Q: A tryptophan on a helix, beside a beta strand, marks this site on a GCN5-related N-acetyltransferase from Gemmatimonadaceae.

The target is: MHDADDVARLLAAAGARLAADGFRNWIPPYPIERVRRDAAERELWLVREDDVPVATYTLATSPPRPYDPSPWPDPALPAVYLNRLAVDPARQGAGLGAWCLSAIDERAAALGARAVRCDVLCENGALRRFYERRGYVAHGERAHSGWTFTCYERRLR

The starting nanobody is: QVQLQESGGGLVQPGGSLRLSCAASGSFLRIYESGWYRQTPGNQRELVATITSSGDTNYADSLKGRFTISRENAENTVYLQMNSLKPEDTAIYYCKYYLLVGEGILEIYWGQGTQVTVSS

The predicted pose of the binder on its target:
């Protein structure tokens, strides 16, 4: 309950920052009702620093929307699907996003996954470079709600 | 609640050594990562070293070879061995922990800081 409010606030702030940078794919803000559904049906993660919420991300072993056709070299490979990785805009550039990806790798491995998969707005070059520097590889694109996303996969060792 | 206890700082001559320690105690499920950062007046905290739960270490390039991070799992304690200390290593040193404290809840805690002063 309290955590859902904090998550919704982080997502809205991150979405507003993306919109200020020209990327409006998180507008309107992700509804708190969907945050609560994710908390019940997926793995909703919250990161706090000295009791202040600073990041959130959502994990699952199935994508919220099936890929058709699948972009993955091995669609049957056990994978974790990462959605809505958001860092408090006031803390961006301090490495928290990269750290979250390392924690996600550890959680994905604990779930028996051999890959982490996510979608990035194709025109957001900075965000694409963020993932690519972290070993994520592009495997095609897909459209959703008028937006085109590059599909990324990081293989775990 | 989680508490961090830092120790090992102080005054040392150039070329000397110090060993910093930081023990984590309180309510948490496990440690994801711990590390050391340092800060001089007027500057942002900078990375010194980190160590993951699997034992993987990372160091700031300028400090590689002089500083060694390690941990003691039984006591939830991270250490920084600092050798060949130089006046430019003078700073406040902070430990940092990334902790799993509940299902889907990660907490980042900073220590209070310990002064290291290198002067002759």
């Amino acid at each position: 309950m309290h955590d859902a409010d904090d998550v919704a606030r982080l997502l809205a702030a991150a979405g507003a920052r993306l919109a200020a940078d020209g990327f409006r794919n998180w507008i309107p803000p992700y509804p708190i009702e969907r945050v609560r559904r994710d908390a019940a049906e997926r793995e909703l993660w919250l990161v706090r620093e000295d009791d202040v919420p600073v990041a959130t991300y959502t994990l699952a072993t199935s994508p919220p929307r099936p890929y058709d056709p699948s972009p993955w070299p091995d669609p049957a490979l056990p994978a974790v699907y990462l959605n809505r990785l958001a860092v408090d805009p006031a803390r961006q550039g301090a490495g928290l996003g990269a750290w979250c990806l390392s924690a996600i790798d550890e959680r994905a491995a604990a779930l028996g996954a051999r890959a982490v998969r996510c979608d990035v707005l194709c025109e957001n070059g900075a965000l694409r470079r963020f993932y690519e520097r972290r070993g994520y590889v592009a495997h095609g694109e897909r459209a959703h709600s008028g937006w085109t996303f590059t599909c990324y996969e990081r293989r775990l060792r | 609640q989680v508490q961090l206890q830092e120790s090992g700082g102080g005054l040392v001559q150039p070329g000397g050594s110090l060993r910093l320690s930081c023990a984590a105690s309180g309510s948490f499920l496990r440690i994801y990562e711990s590390g050391w950062y340092r800060q001089t007046p007027g500057n942002q905290r900078e990375l010194v070293a980190t160590i993951t739960s699997s034992g993987d270490t990372n160091y700031a390039d300028s400090l590689k070879g002089r500083f060694t991070i390690s941990r003691e799992n039984a006591e939830n304690t991270v250490y920084l061995q600092m050798n060949s200390l130089k006046p430019e290593d003078t700073a406040i040193y902070y430990c940092k922990y990334y902790l799993l404290v509940g299902e889907g809840i990660l907490e980042i805690y900073w220590g209070q800081g310990t002064q290291v002063t290198v002067s002759s």

How do they meet?

A: The binder's CDR3 loop pairs backbone to backbone with target L46, R48 and D50, while binder Y32, E33, Y98 and L106 surround that tryptophan, W99. All structures and binding effects here are computed, not measured.

Q: What about binder replacements G to F at position 104, L to N at 106 and I to A at 108?

A: The modelled interaction gets much weaker. No reliable pose emerges, possibly because hydrophobic packing around target V47 is lost. The parent sequence changes only when a mutant improves on it.

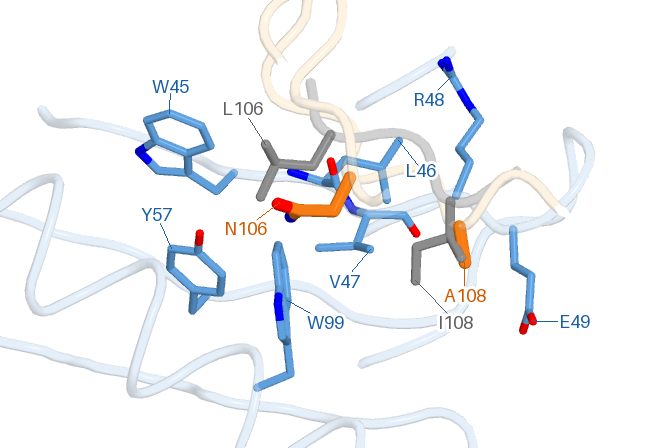
L to N at 106 and I to A at 108, overlaid on the parent pose, with old side chains gray, new ones orange, and target residues including V47 and W99 blue. Throughout, dashed lines are the polar contacts of just the one model drawn; some don't hold up in repeat predictions, and the text doesn't count them.

Q: Y to I at position 98 and G to Y at 104?

A: The predicted effect is positive, and both carry forward. Binder I98 still touches target W99. Y104 keeps glycine's backbone bond and adds a ring against target E43 and W45, a plausible source of the gain.

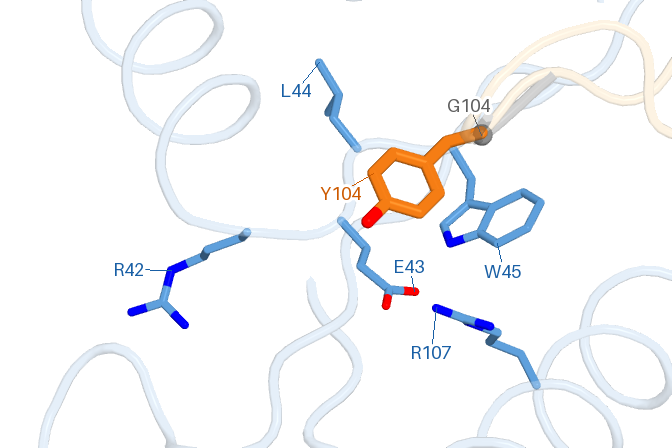
G to Y at 104, near target E43 and W45.

Q: I to R at position 98 and I to V at 108?

A: This is predicted to be very harmful. Binder R98 gains a salt bridge to target E106, but V108 leaves target V47, and binder Y32 and E33 lose packing against W99. The charge pair apparently cannot compensate.

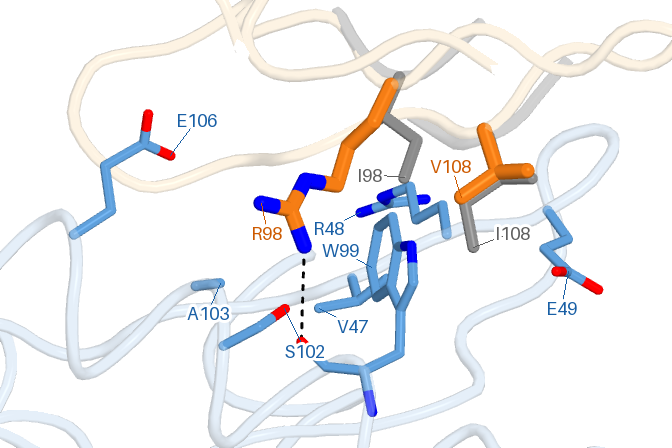
I to R at 98 and I to V at 108, with target V47, W99 and E106.

Q: S to G at position 54 and L to I at 106?

A: The modelled interaction gets stronger, making this the parent sequence. Position 54 has no lasting contact either way. Isoleucine keeps leucine's contacts with target W45, V47 and W99; its beta-branched shape may better suit strand pairing.

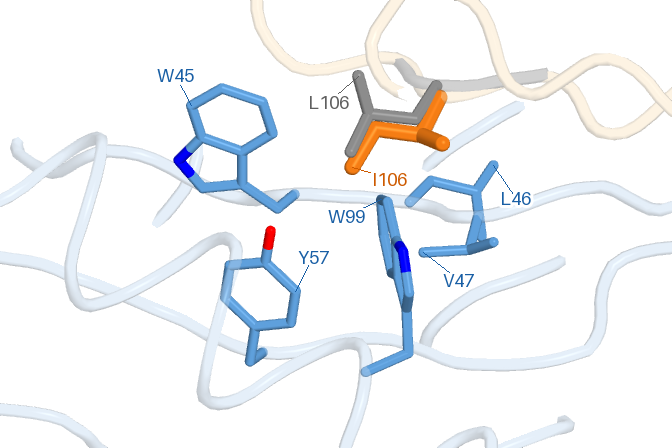
L to I at 106, among target W45, V47 and W99.

Q: I to S at position 105 and I to V at 106?

A: This mutant is predicted to be neutral and is not kept. Serine only grazes target L46, where isoleucine packs, while valine preserves the contacts at 106.

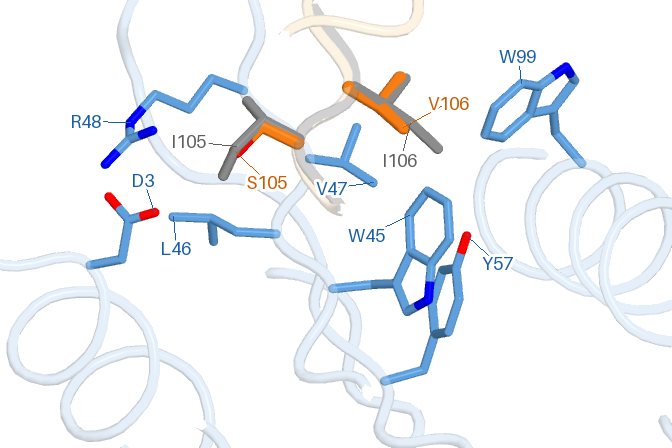
I to S at 105 and I to V at 106, with target L46 and W99.

Q: Y to P at position 32 and I to T at 106?

A: The predicted effect is strongly negative. Proline gives up tyrosine's contacts with target W99 and E106, and the more polar threonine loses target W45.

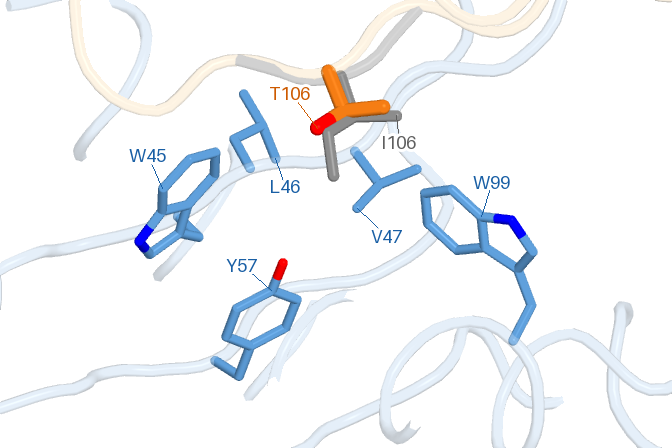
I to T at 106, near target W45 and W99.

Q: G to A at position 102, I to L at 105 and E to Y at 107?

A: These are predicted to be beneficial and join the parent sequence. Binder A102 makes no stable contact, while L105 adds packing against target R48. Y107 gives up a salt bridge to R48 but hydrogen-bonds to target D51, probably relieving repulsion between two acids.

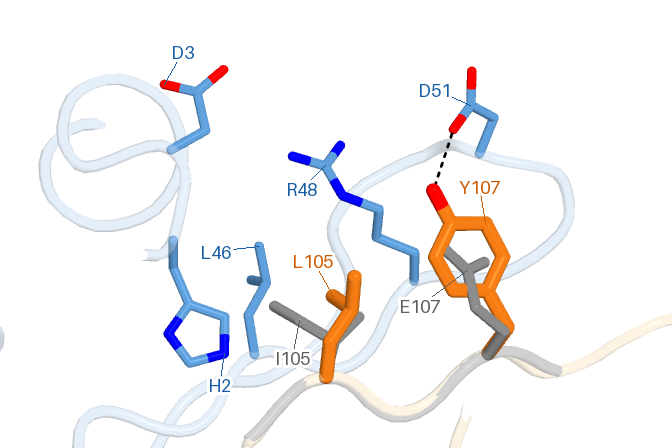
I to L at 105 and E to Y at 107, with target R48 and D51.

Q: Y to W at position 104 and I to S at 106?

A: The modelled interaction gets far weaker, with no dependable pose. Small, polar serine may leave the target's hydrophobic patch uncovered, though the bulkier tryptophan could contribute.

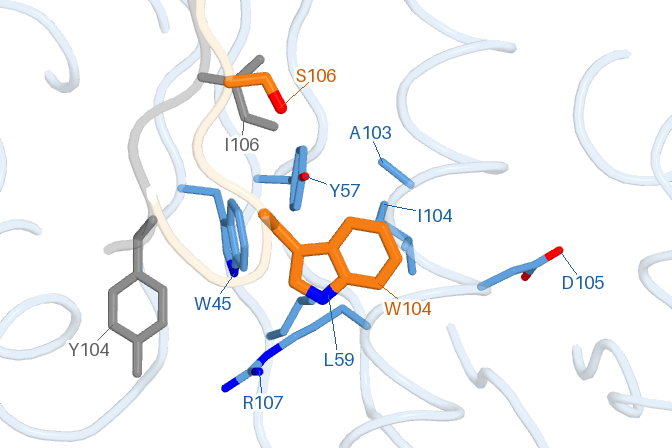
Y to W at 104 and I to S at 106, overlaid on the parent pose near target W45 and Y57.

Q: Y to F at position 104 and L to E at 105?

A: The pair is predicted to be harmless, without improving anything. Phenylalanine loses target H2 but still lies against E43 and W45. Glutamate gives up leucine's packing and approaches the target's acidic D3, at little apparent cost.

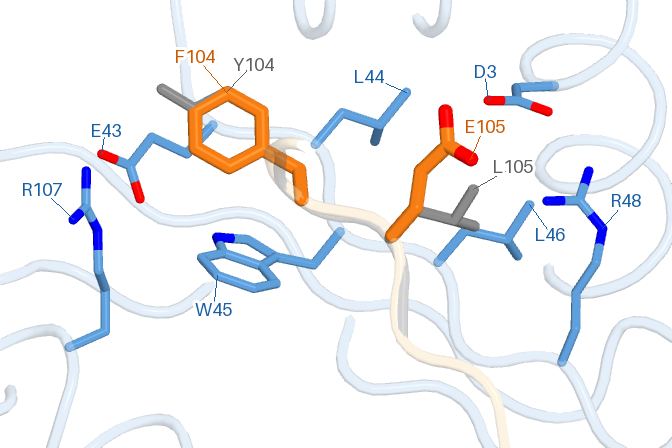
Y to F at 104 and L to E at 105, with target D3, E43 and W45.

Q: R to G at position 30, I to T at 31 and I to F at 106?

A: The predicted effect is negative. Glycine removes the salt bridge to target E106, and position 31 remains out of contact. Phenylalanine keeps isoleucine's partners, but binder E33 loses its hydrogen bond to target W99.

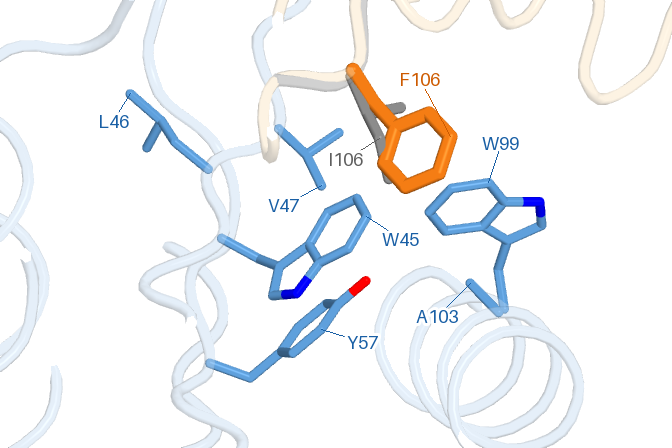
I to F at 106, among target W45, V47 and W99.

Q: Y to T at position 32 and S to I at 53?

A: This is predicted to be highly deleterious. Neither new residue holds a contact, so tyrosine's packing against target W99 disappears. Binder R30 also loses its salt bridge.

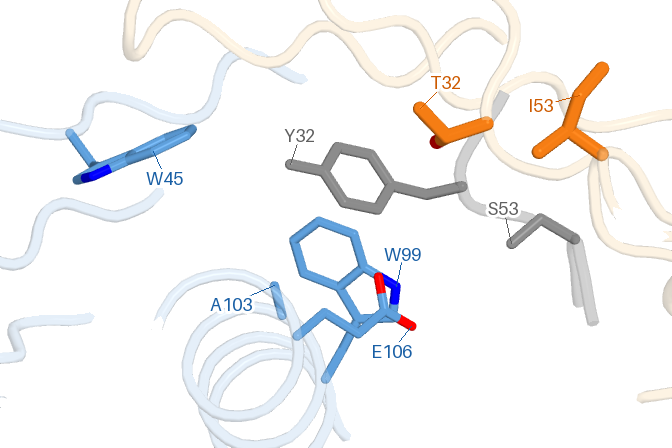
Y to T at 32 and S to I at 53, with target W99 and E106.

Q: Y to M at position 32 and E to V at 33?

A: The modelled interaction gets much weaker. Methionine still touches target W99, but valine's side chain cannot accept the hydrogen bond that glutamate takes from it. Binder R30's bridge goes too.

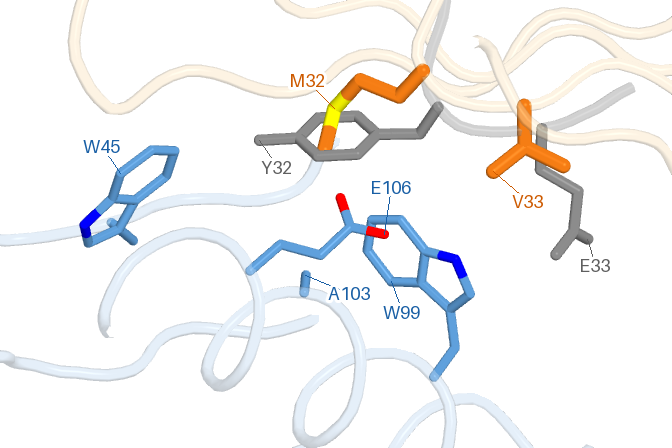
Y to M at 32 and E to V at 33, near target W99.

Q: Y to R at position 32 and I to L at 98?

A: The predicted effect is sharply negative. Leucine retains contact with target W99, but arginine abandons it for target E106 while binder R30 lets go, seemingly just exchanging one salt bridge for another.

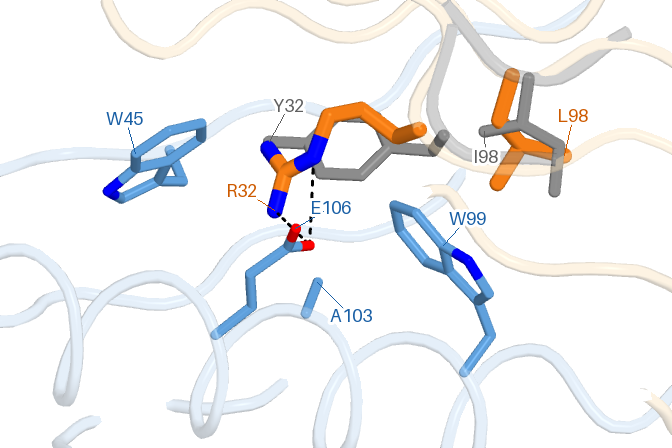
Y to R at 32 and I to L at 98, with target W99 and E106.

Q: Y to V at position 32 and I to V at 98?

A: Together they are predicted to be harmful. Binder V98 still reaches target W99, but V32 does not, and binder R30's bridge breaks.

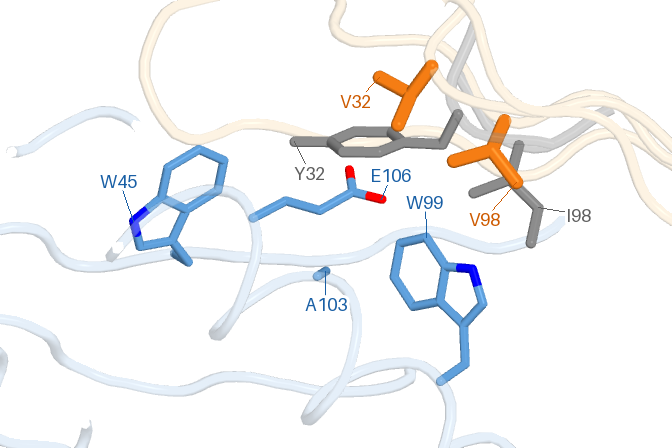
Y to V at 32 and I to V at 98, near target W99.

Q: Y to R at position 32 and I to Y at 108?

A: This mutant is predicted to be severely deleterious. Both replacements alter residues that pack in the parent, but the pose is too uncertain for contacts to explain the loss.

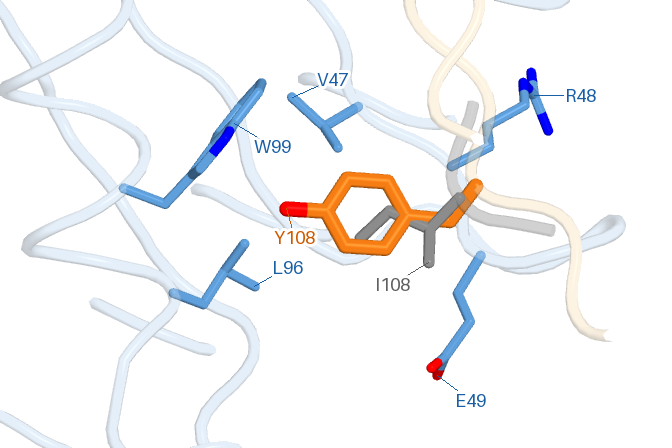
I to Y at 108, with target V47 and E49.

Q: L to T at position 105, and I to L at both 106 and 108?

A: The modelled interaction gets far weaker. Threonine only brushes the strand, binder L106 loses target V47, and L108 loses its backbone bond to target D50. Side-chain shape may matter even between isomers.

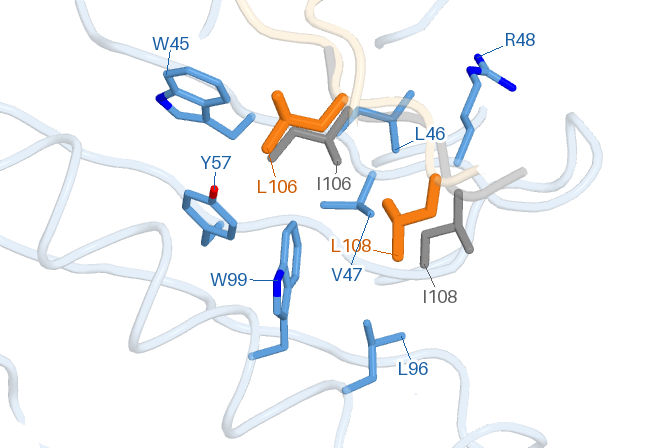
I to L at 106 and 108, with target W45, V47 and W99.

Q: I to V at position 98, L to E at 105 and I to Y at 108?

A: The predicted effect is negative. Valine keeps target W99, glutamate forms a salt bridge to target R48, and tyrosine adds target L96. Lost hydrogen bonds, from binder E33 to W99 and binder Y107 to D51, may outweigh those gains.

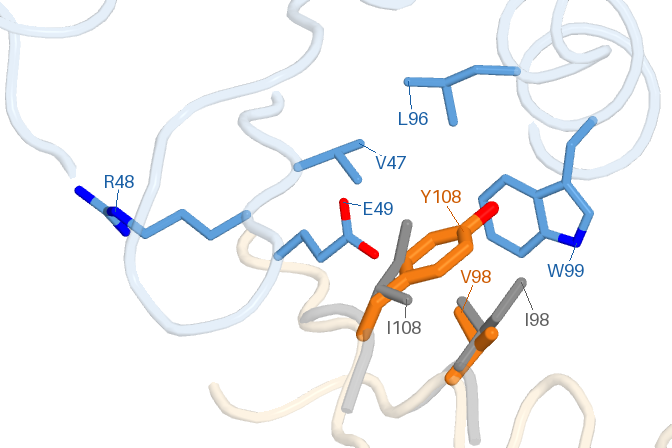
I to V at 98 and I to Y at 108, with target L96 and W99.

Q: Y to T at position 104, L to M at 105 and Y to L at 107?

A: The modelled interaction is about unchanged, so the parent sequence stays. Threonine retains target W45 and bonds to L44's backbone, methionine keeps leucine's partners, and binder L107 rests against target R48 and D50 without the D51 bond.

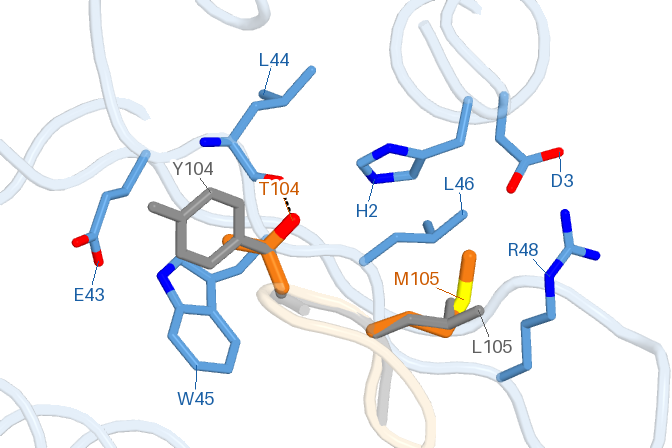
Y to T at 104 and L to M at 105, with target L44, W45 and L46.

Q: Which design comes out best?

A: The one carrying G54, I98, A102, Y104, L105, I106 and Y107. Its interface is confidently predicted, and its modelled interaction is much stronger than at the start.

Its sequence is: QVQLQESGGGLVQPGGSLRLSCAASGSFLRIYESGWYRQTPGNQRELVATITSGGDTNYADSLKGRFTISRENAENTVYLQMNSLKPEDTAIYYCKYILLVAEYLIYIYWGQGTQVTVSS

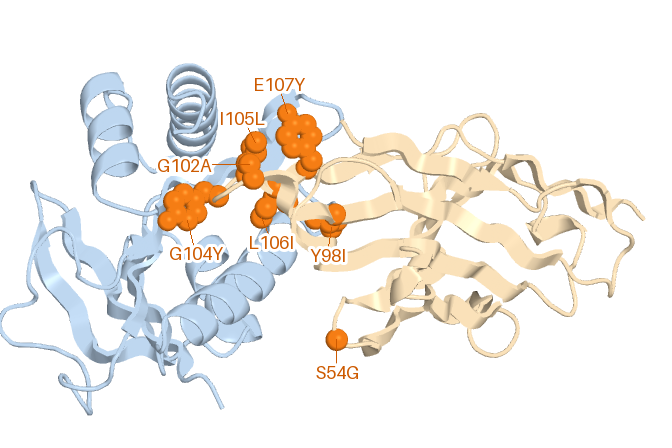
The final complex, with the target pale blue, the binder pale orange and changed side chains as orange spheres.

Q: What does this target want from a binder?

A: The predictions favor a CDR3 paired with the target strand from L46 to D50, with isoleucine or perhaps valine at binder position 106 and isoleucine at 108. They also favor binder Y32, E33 and I98 around target W99, and binder R30 opposite target E106.

Binder positions 104, 105 and 107 are more forgiving: 104 suits a side chain reaching target W45, 105 accepts varied chemistry, and 107 suits an uncharged residue near target D51.

Every mutant combines replacements, so individual effects remain inferences. Still, the predictions argue against polar residues at 106, replacing binder Y32 or I108, and trading packing around target W99 for a salt bridge.